# A nanobody against a bacterial DUF3253 protein

The starting design was a 126-residue nanobody that laid its binding loops across helices and neighbouring loops of a bacterial DUF3253 domain-containing protein. All structures and outcomes here are computed predictions, and none has been checked by experiment.

Target: MSDADDRIEIESITSPHHRQRVDRAKYMAMRDALLPVLPEAPPGITVAEAKAALLDHLSQDLFPGGEKAGWWLKAVQLDLEAKGIIARGNARPVRLYRCL

Starting nanobody: QVQLVESGGGLVQPGGSLRLSCAASGFIGYTFYDYPLGWFRQAPGQGLEAVAAIRGFGSTTYYADSVKGRFTISRDNSKNTLYLQMNSLRAEDTAVYYCAAADLGLTLNRRDYQYWGQGTLVTVSS

Backbone model:
Amino acid sequence: MSDADDRIEIESITSPHHRQRVDRAKYMAMRDALLPVLPEAPPGITVAEAKAALLDHLSQDLFPGGEKAGWWLKAVQLDLEAKGIIARGNARPVRLYRCL
Amino acid sequence: QVQLVESGGGLVQPGGSLRLSCAASGFIGYTFYDYPLGWFRQAPGQGLEAVAAIRGFGSTTYYADSVKGRFTISRDNSKNTLYLQMNSLRAEDTAVYYCAAADLGLTLNRRDYQYWGQGTLVTVSS
């Protein structure tokens, strides 16, 4: 097992010049839970709707009882937006959808 | 989006105490608990200085050396409010104090914080 693979560098659409390294397993688990619940086109679904829908996909070993899921969802959301993989519309509350 | 409003500043004598509050709103699908928070200050003619920071998902706190033992950062997640208890105040503590929130990171580095209040003035003077 490589210790170099314990972390992944993420970006943030709200802080484009600042990168940080986060736990790879938790990041990937949240990403894998989030992407399937997002529509592939606007208008998308709200962050609250996405959070509720992804709980069935979220690893209980990595996120026992959904603990800290909000922070990790935000980390994944902001990274994927910075990379153009998902987007938000102009509505309030914010709605998310997948780009392709 | 995230809005922060400080209150509780004022004039206080050296050795006195003051408690600052910061009311937070506008999270858009996230909660107050999801945001690391911090206090910063700017004295007249000085740059911005980190004072204290606190994690969203725990009780981990960080303090500048100049305030350790005198200031206590805390948060009440049920009231969406961040606090700074300032004891044993000194003239050098005179500054505008800013509440700040970070999307992700927690450090005493101003660059981690994306959302800022308008500030509240604390004057420590005889």

Residues are numbered sequentially along each chain, not by an antibody scheme. In CDR1, I28 touched target P93 and V94, while Y30, D34 and Y35 met the helix bearing target G70 and K74. F57 of CDR2 rested on target K68. In CDR3, D103 and L104 met the K74 helix too, and D103 and D112 hydrogen-bonded to target T14 and H18, respectively.

## CDR3 and the target loop around H18

The substitution Y115→T reduced predicted binding relative to the start, which remained the working design. This CDR3 tyrosine had only grazed target T14, yet the variant could not be placed reliably on the target. So light a contact did not explain the loss.

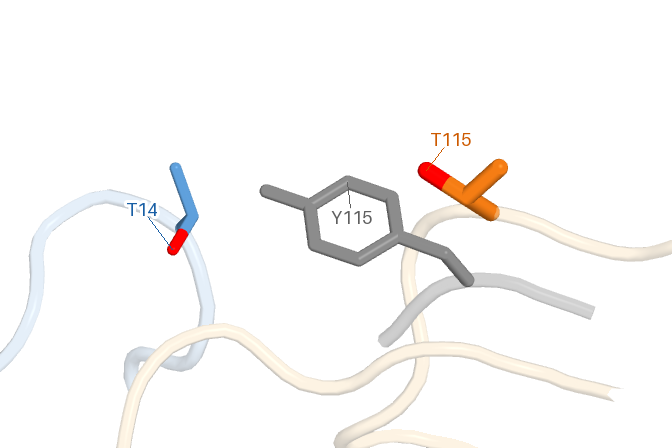
Y115→T near target T14, with the old side chain in gray, the new one in orange and the target in blue. In every panel, a dashed line is a polar contact in that particular model; a bond that most other predictions lack is treated as absent in the text.

With G105→F, computed binding went up sharply. The glycine had hardly reached target Q20, whereas the phenylalanine packed against target S12, S15, H18 and Q20, probably covering surface that glycine left bare. Binder D103 and Q114 also gained contacts with target T14, as did binder R111 with target H17. This variant became the working design.

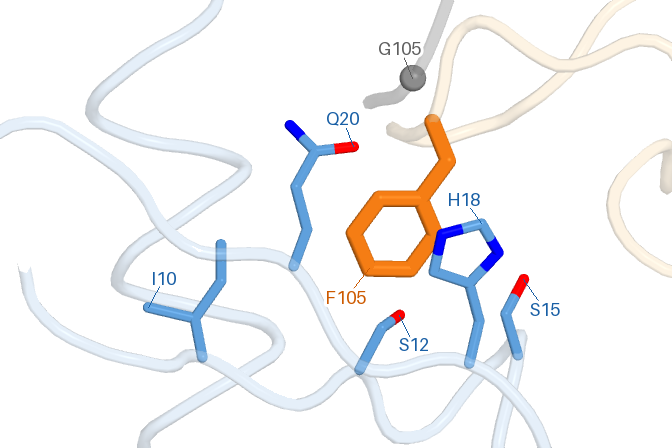
G105→F among target I10, S12, S15, H18 and Q20.

D112→Y came out far behind in the prediction. The aspartate had both hydrogen-bonded to and packed against target H18, and the tyrosine variant had no dependable pose. A compact carboxylate probably suited that histidine better than a bulky, neutral ring.

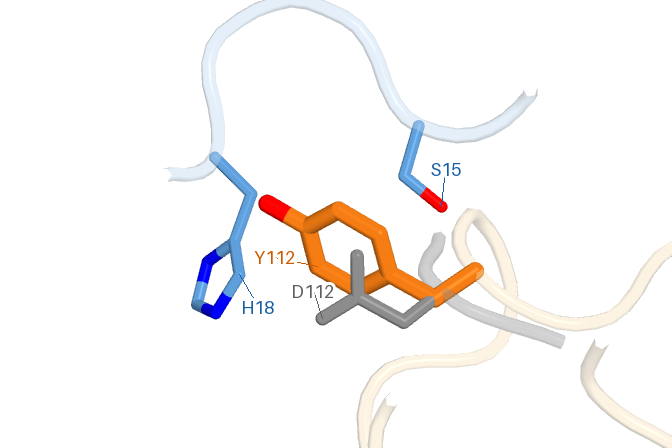
D112→Y beside target S15 and H18.

## The edge at target P93 and the middle of CDR3

Together, I28→T and S59→D improved predicted binding, and both were carried forward. The threonine lay against target P93 as the isoleucine had, and CDR2 position 59 made no lasting contact before or after. Binder Y30 regained a hydrogen bond to the target K74 backbone, but neither substitution could be credited alone.

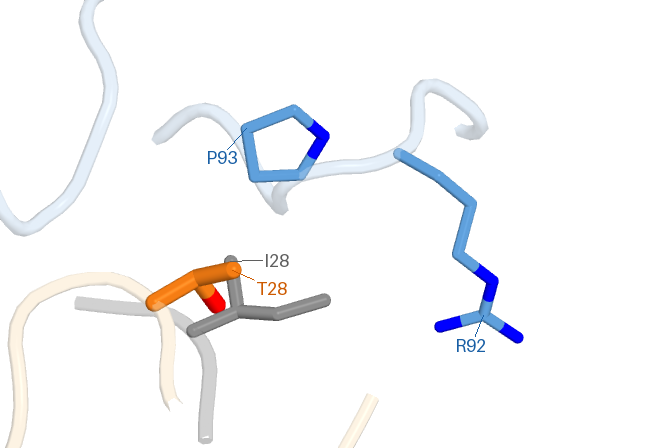
I28→T next to target R92 and P93.

The variant with L104→W and T107→L was predicted to bind far worse. Binder L104 had packed against target W71 and A75, with its backbone hydrogen-bonded to W71, while T107 only brushed target H18. No reliable complex emerged. Tryptophan may have crowded the helix, though its effect was not isolated.

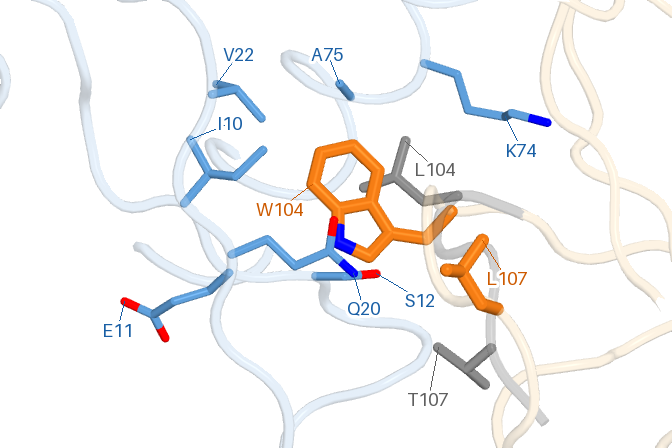
L104→W and T107→L with target I10, E11, S12, Q20, V22, K74 and A75.

Predicted affinity was much lower with T28→V and T107→Q. The valine kept the contact with target P93, and the glutamine packed against target H18, but binder D112 lost a hydrogen bond to target S15. The longer side chain at 107 may have disturbed that polar network, although the valine could also have contributed.

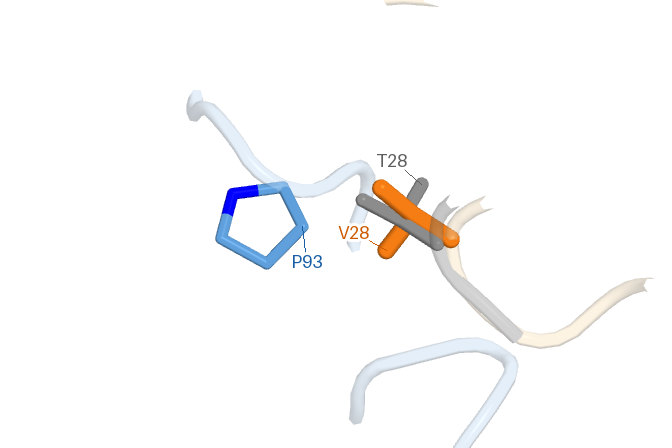
T28→V against target P93.

## CDR1 and the target helix around K74

Y30→H sent computed binding down steeply. The binder's tyrosine had lain against target V47, G70, L73 and K74, hydrogen-bonding to Q77 and the K74 backbone. The histidine variant could not be positioned with confidence, perhaps because its smaller, more polar ring could not span the same partners.

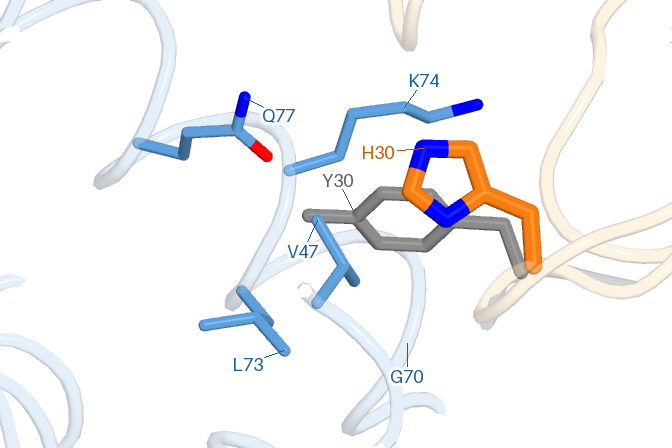
Y30→H, laid onto the earlier design's pose, with target V47, G70, L73, K74 and Q77.

With Y30→N, predicted binding was also greatly reduced, and the pose was again uncertain. Asparagine can form hydrogen bonds, but it probably lacked both the reach to target Q77 and the broad face that tyrosine had offered to target V47 and L73. The working design kept Y30.

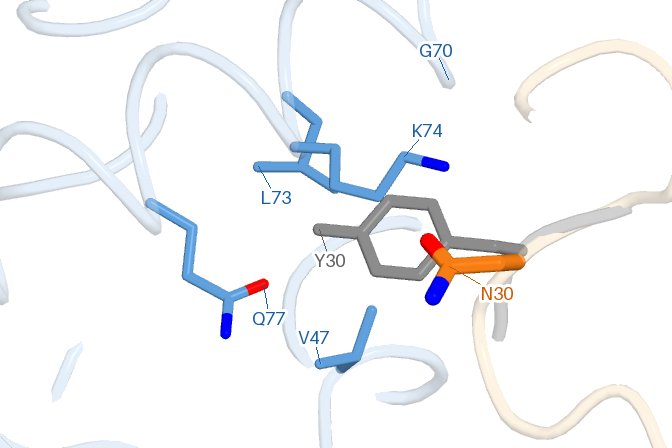
Y30→N, superimposed on the earlier design's pose, with target V47, G70, L73, K74 and Q77.

## Across the target's loop and helix

The pair F105→Q and D112→T came out far behind in the prediction. Glutamine only skimmed target H18, R19 and Q20, and threonine kept the packing on H18 without the aspartate's hydrogen bonds to target S15, H17 and H18. Binder R111 and Q114 lost contacts with this loop as well. New packing of binder L104 against target K74 and L78 apparently did not compensate.

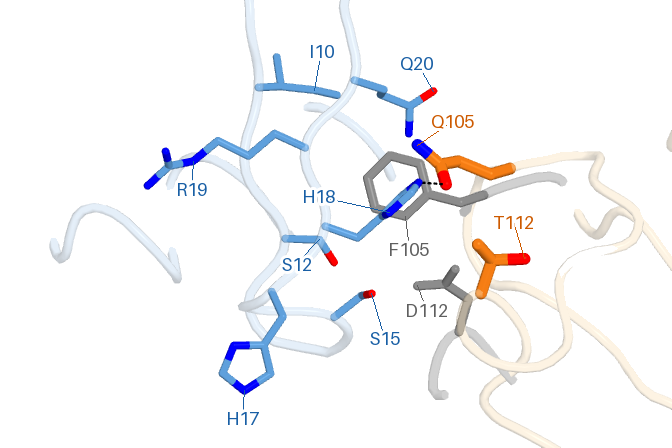
F105→Q and D112→T with target I10, S12, S15, H17, H18, R19 and Q20.

L104→M gave a much lower predicted affinity. Where leucine had sat against target W71 and A75, the methionine variant found no trustworthy placement. Both residues are hydrophobic and similar in size, which suggested that leucine's branched shape mattered.

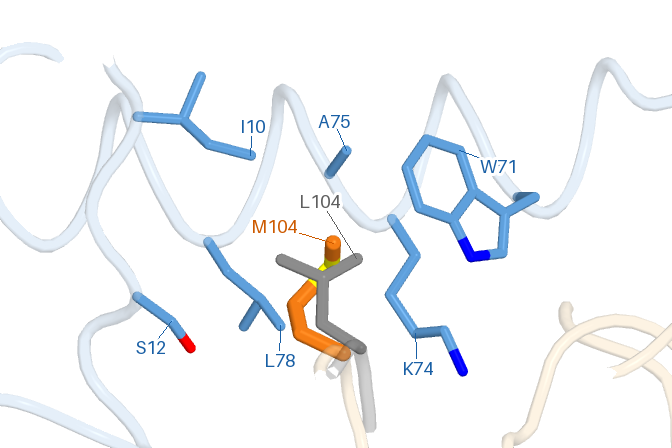
L104→M among target I10, S12, W71, K74, A75 and L78.

After D34→S, computed binding went far down. This CDR1 aspartate had touched target G70, hydrogen-bonded to the backbone of target W71, and used its own backbone to bond to target K74. The variant's pose was unresolved. Serine, shorter and uncharged, may have been unable to replace the carboxylate at the W71 backbone.

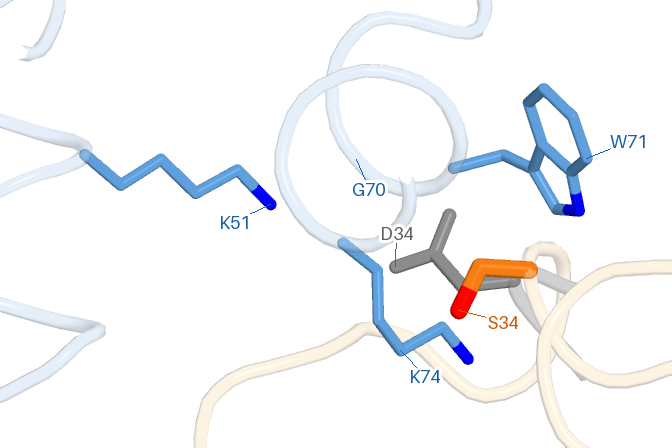
D34→S, laid onto the earlier design's pose, with target K51, G70, W71 and K74.

A variant combining Y30→F and L104→Y was predicted to bind much worse, and it could not be placed with any certainty. Phenylalanine lacked the hydroxyl that presumably bonded to target Q77 and the K74 backbone, while tyrosine at 104 added bulk near target W71 and A75. Either substitution, or both, could have been responsible.

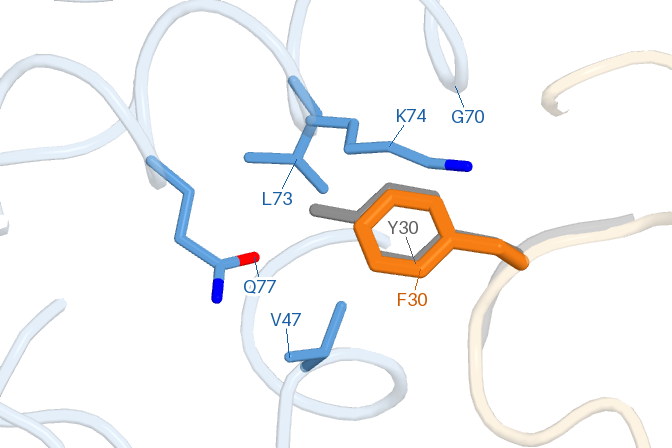
Y30→F with target V47, G70, L73, K74 and Q77.

Q114→L reduced predicted binding. Leucine still rested on target T14 but gave up the glutamine's hydrogen bonds to the T14 backbone and S15, and binder D112 no longer packed against target H18. This CDR3 position seemed to need a polar group as well as bulk.

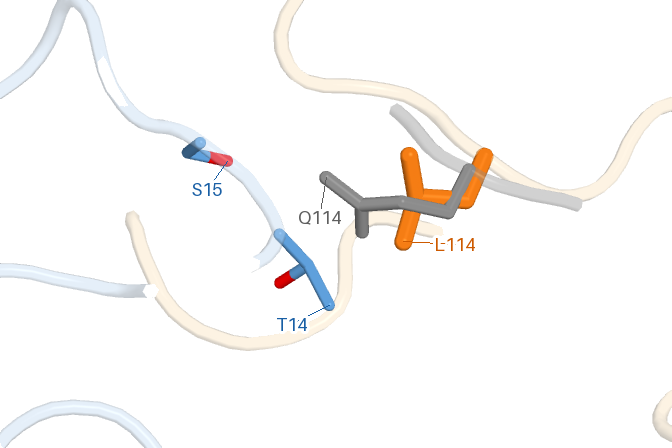
Q114→L beside target T14 and S15.

With G29→Y and D103→E, predicted affinity was far lower. Binder G29 had lain just within reach of target V47, A48 and K51. Binder D103 had bridged loop and helix, hydrogen-bonding to target T14 and, through its backbone, to K74, while packing against T14 and L78. The variant gave no credible pose, and either larger side chain might have spoiled the fit.

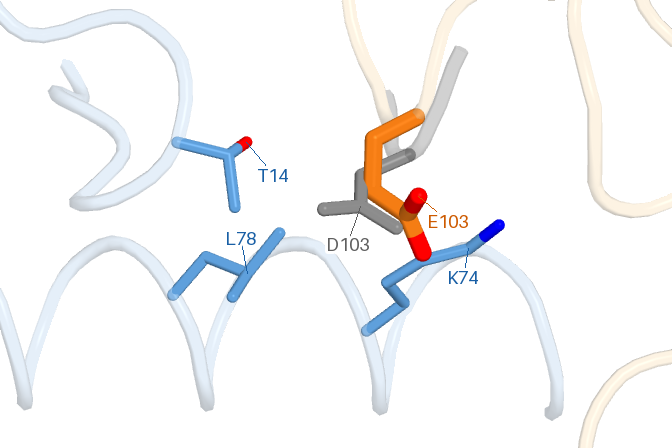
D103→E with target T14, K74 and L78.

On its own, D103→N came out far behind in the prediction. Asparagine preserved the hydrogen bonds to target T14 and K74 but lost the packing against T14 and L78. It also removed a negative charge near that lysine, which may have mattered even though the shape hardly changed.

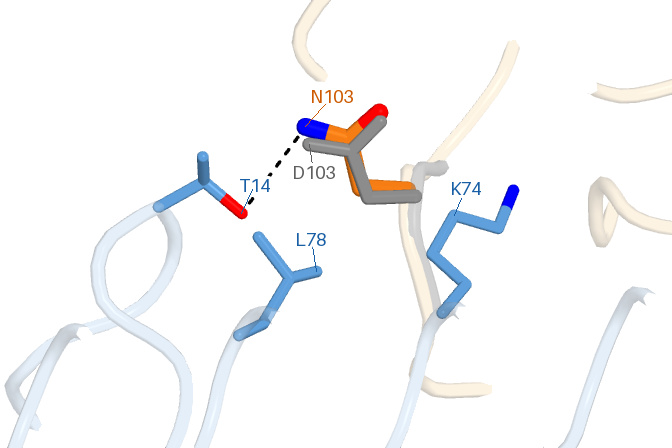
D103→N with target T14, K74 and L78.

## CDR1 and the rim of the site

Computed binding went down heavily with G29→E and Y30→I. Glutamate added packing against target V47 and P93 and a hydrogen bond to the V94 backbone, but isoleucine retained only the tyrosine's packing against target K74. Binder T107 settled against target H18, while binder D103 left target L78. Given the other variants at position 30, losing the tyrosine was the likelier cause.

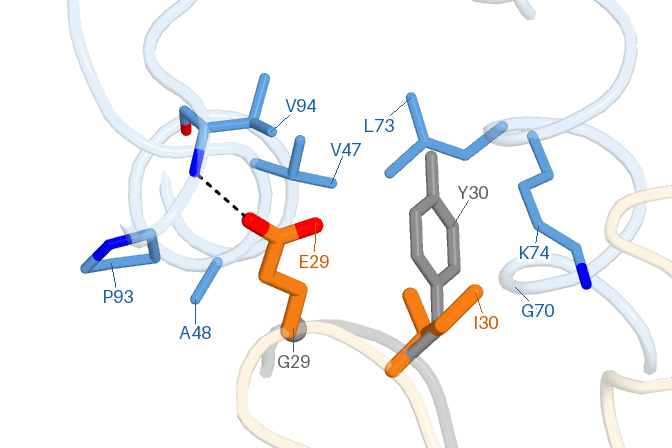
G29→E and Y30→I with target V47, A48, G70, L73, K74, P93 and V94.

Y33→K improved predicted binding and was kept. The tyrosine had made no persistent contact, and the lysine just reached target E67. Attraction between opposite charges was a plausible reason, although so faint a contact could not establish it.

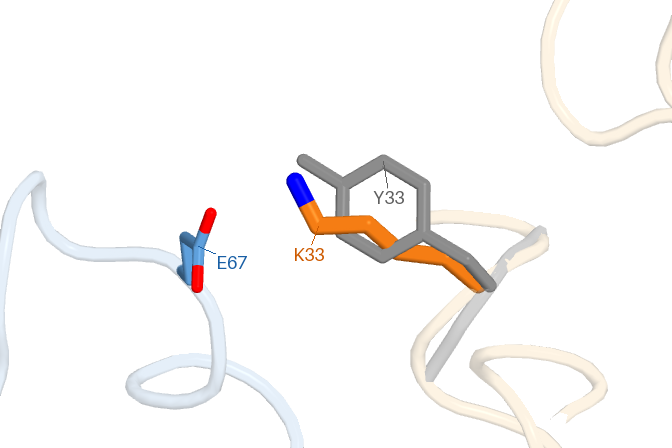
Y33→K near target E67.

## The whole interface

The best design carried I28→T, Y33→K, S59→D and G105→F. It was predicted to bind far better than the start, and its interface was modelled with confidence.

Final nanobody: QVQLVESGGGLVQPGGSLRLSCAASGFTGYTFKDYPLGWFRQAPGQGLEAVAAIRGFGDTTYYADSVKGRFTISRDNSKNTLYLQMNSLRAEDTAVYYCAAADLFLTLNRRDYQYWGQGTLVTVSS

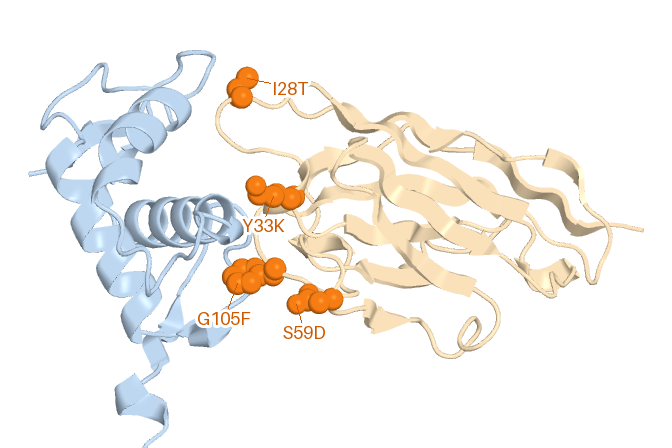
The final complex, with the target in pale blue, the binder in pale orange and the side chains that differ from the start as orange spheres.

The predictions favored a binder that held both the target helix around K74 and the target loop from S12 to H18. On the helix, they favored tyrosine at binder position 30 for combined packing and hydrogen bonding, aspartate at 34 against the target backbone, and a branched leucine at 104. Aspartate at 103 linked helix and loop. On the loop, they favored an aromatic ring at binder position 105, with aspartate at 112 and glutamine at 114 as hydrogen-bonding partners. At the rim, lysine at 33 was favored near target E67, while threonine at 28 and aspartate at 59 were supported only as a pair.

The predictions argued against shortening binder residues 30 or 34, putting large or greasy side chains in place of the polar ones at 112 and 114, and trading tyrosine for threonine at 115. Even close look-alikes, asparagine at 103 and methionine at 104, carried a large cost in predicted binding.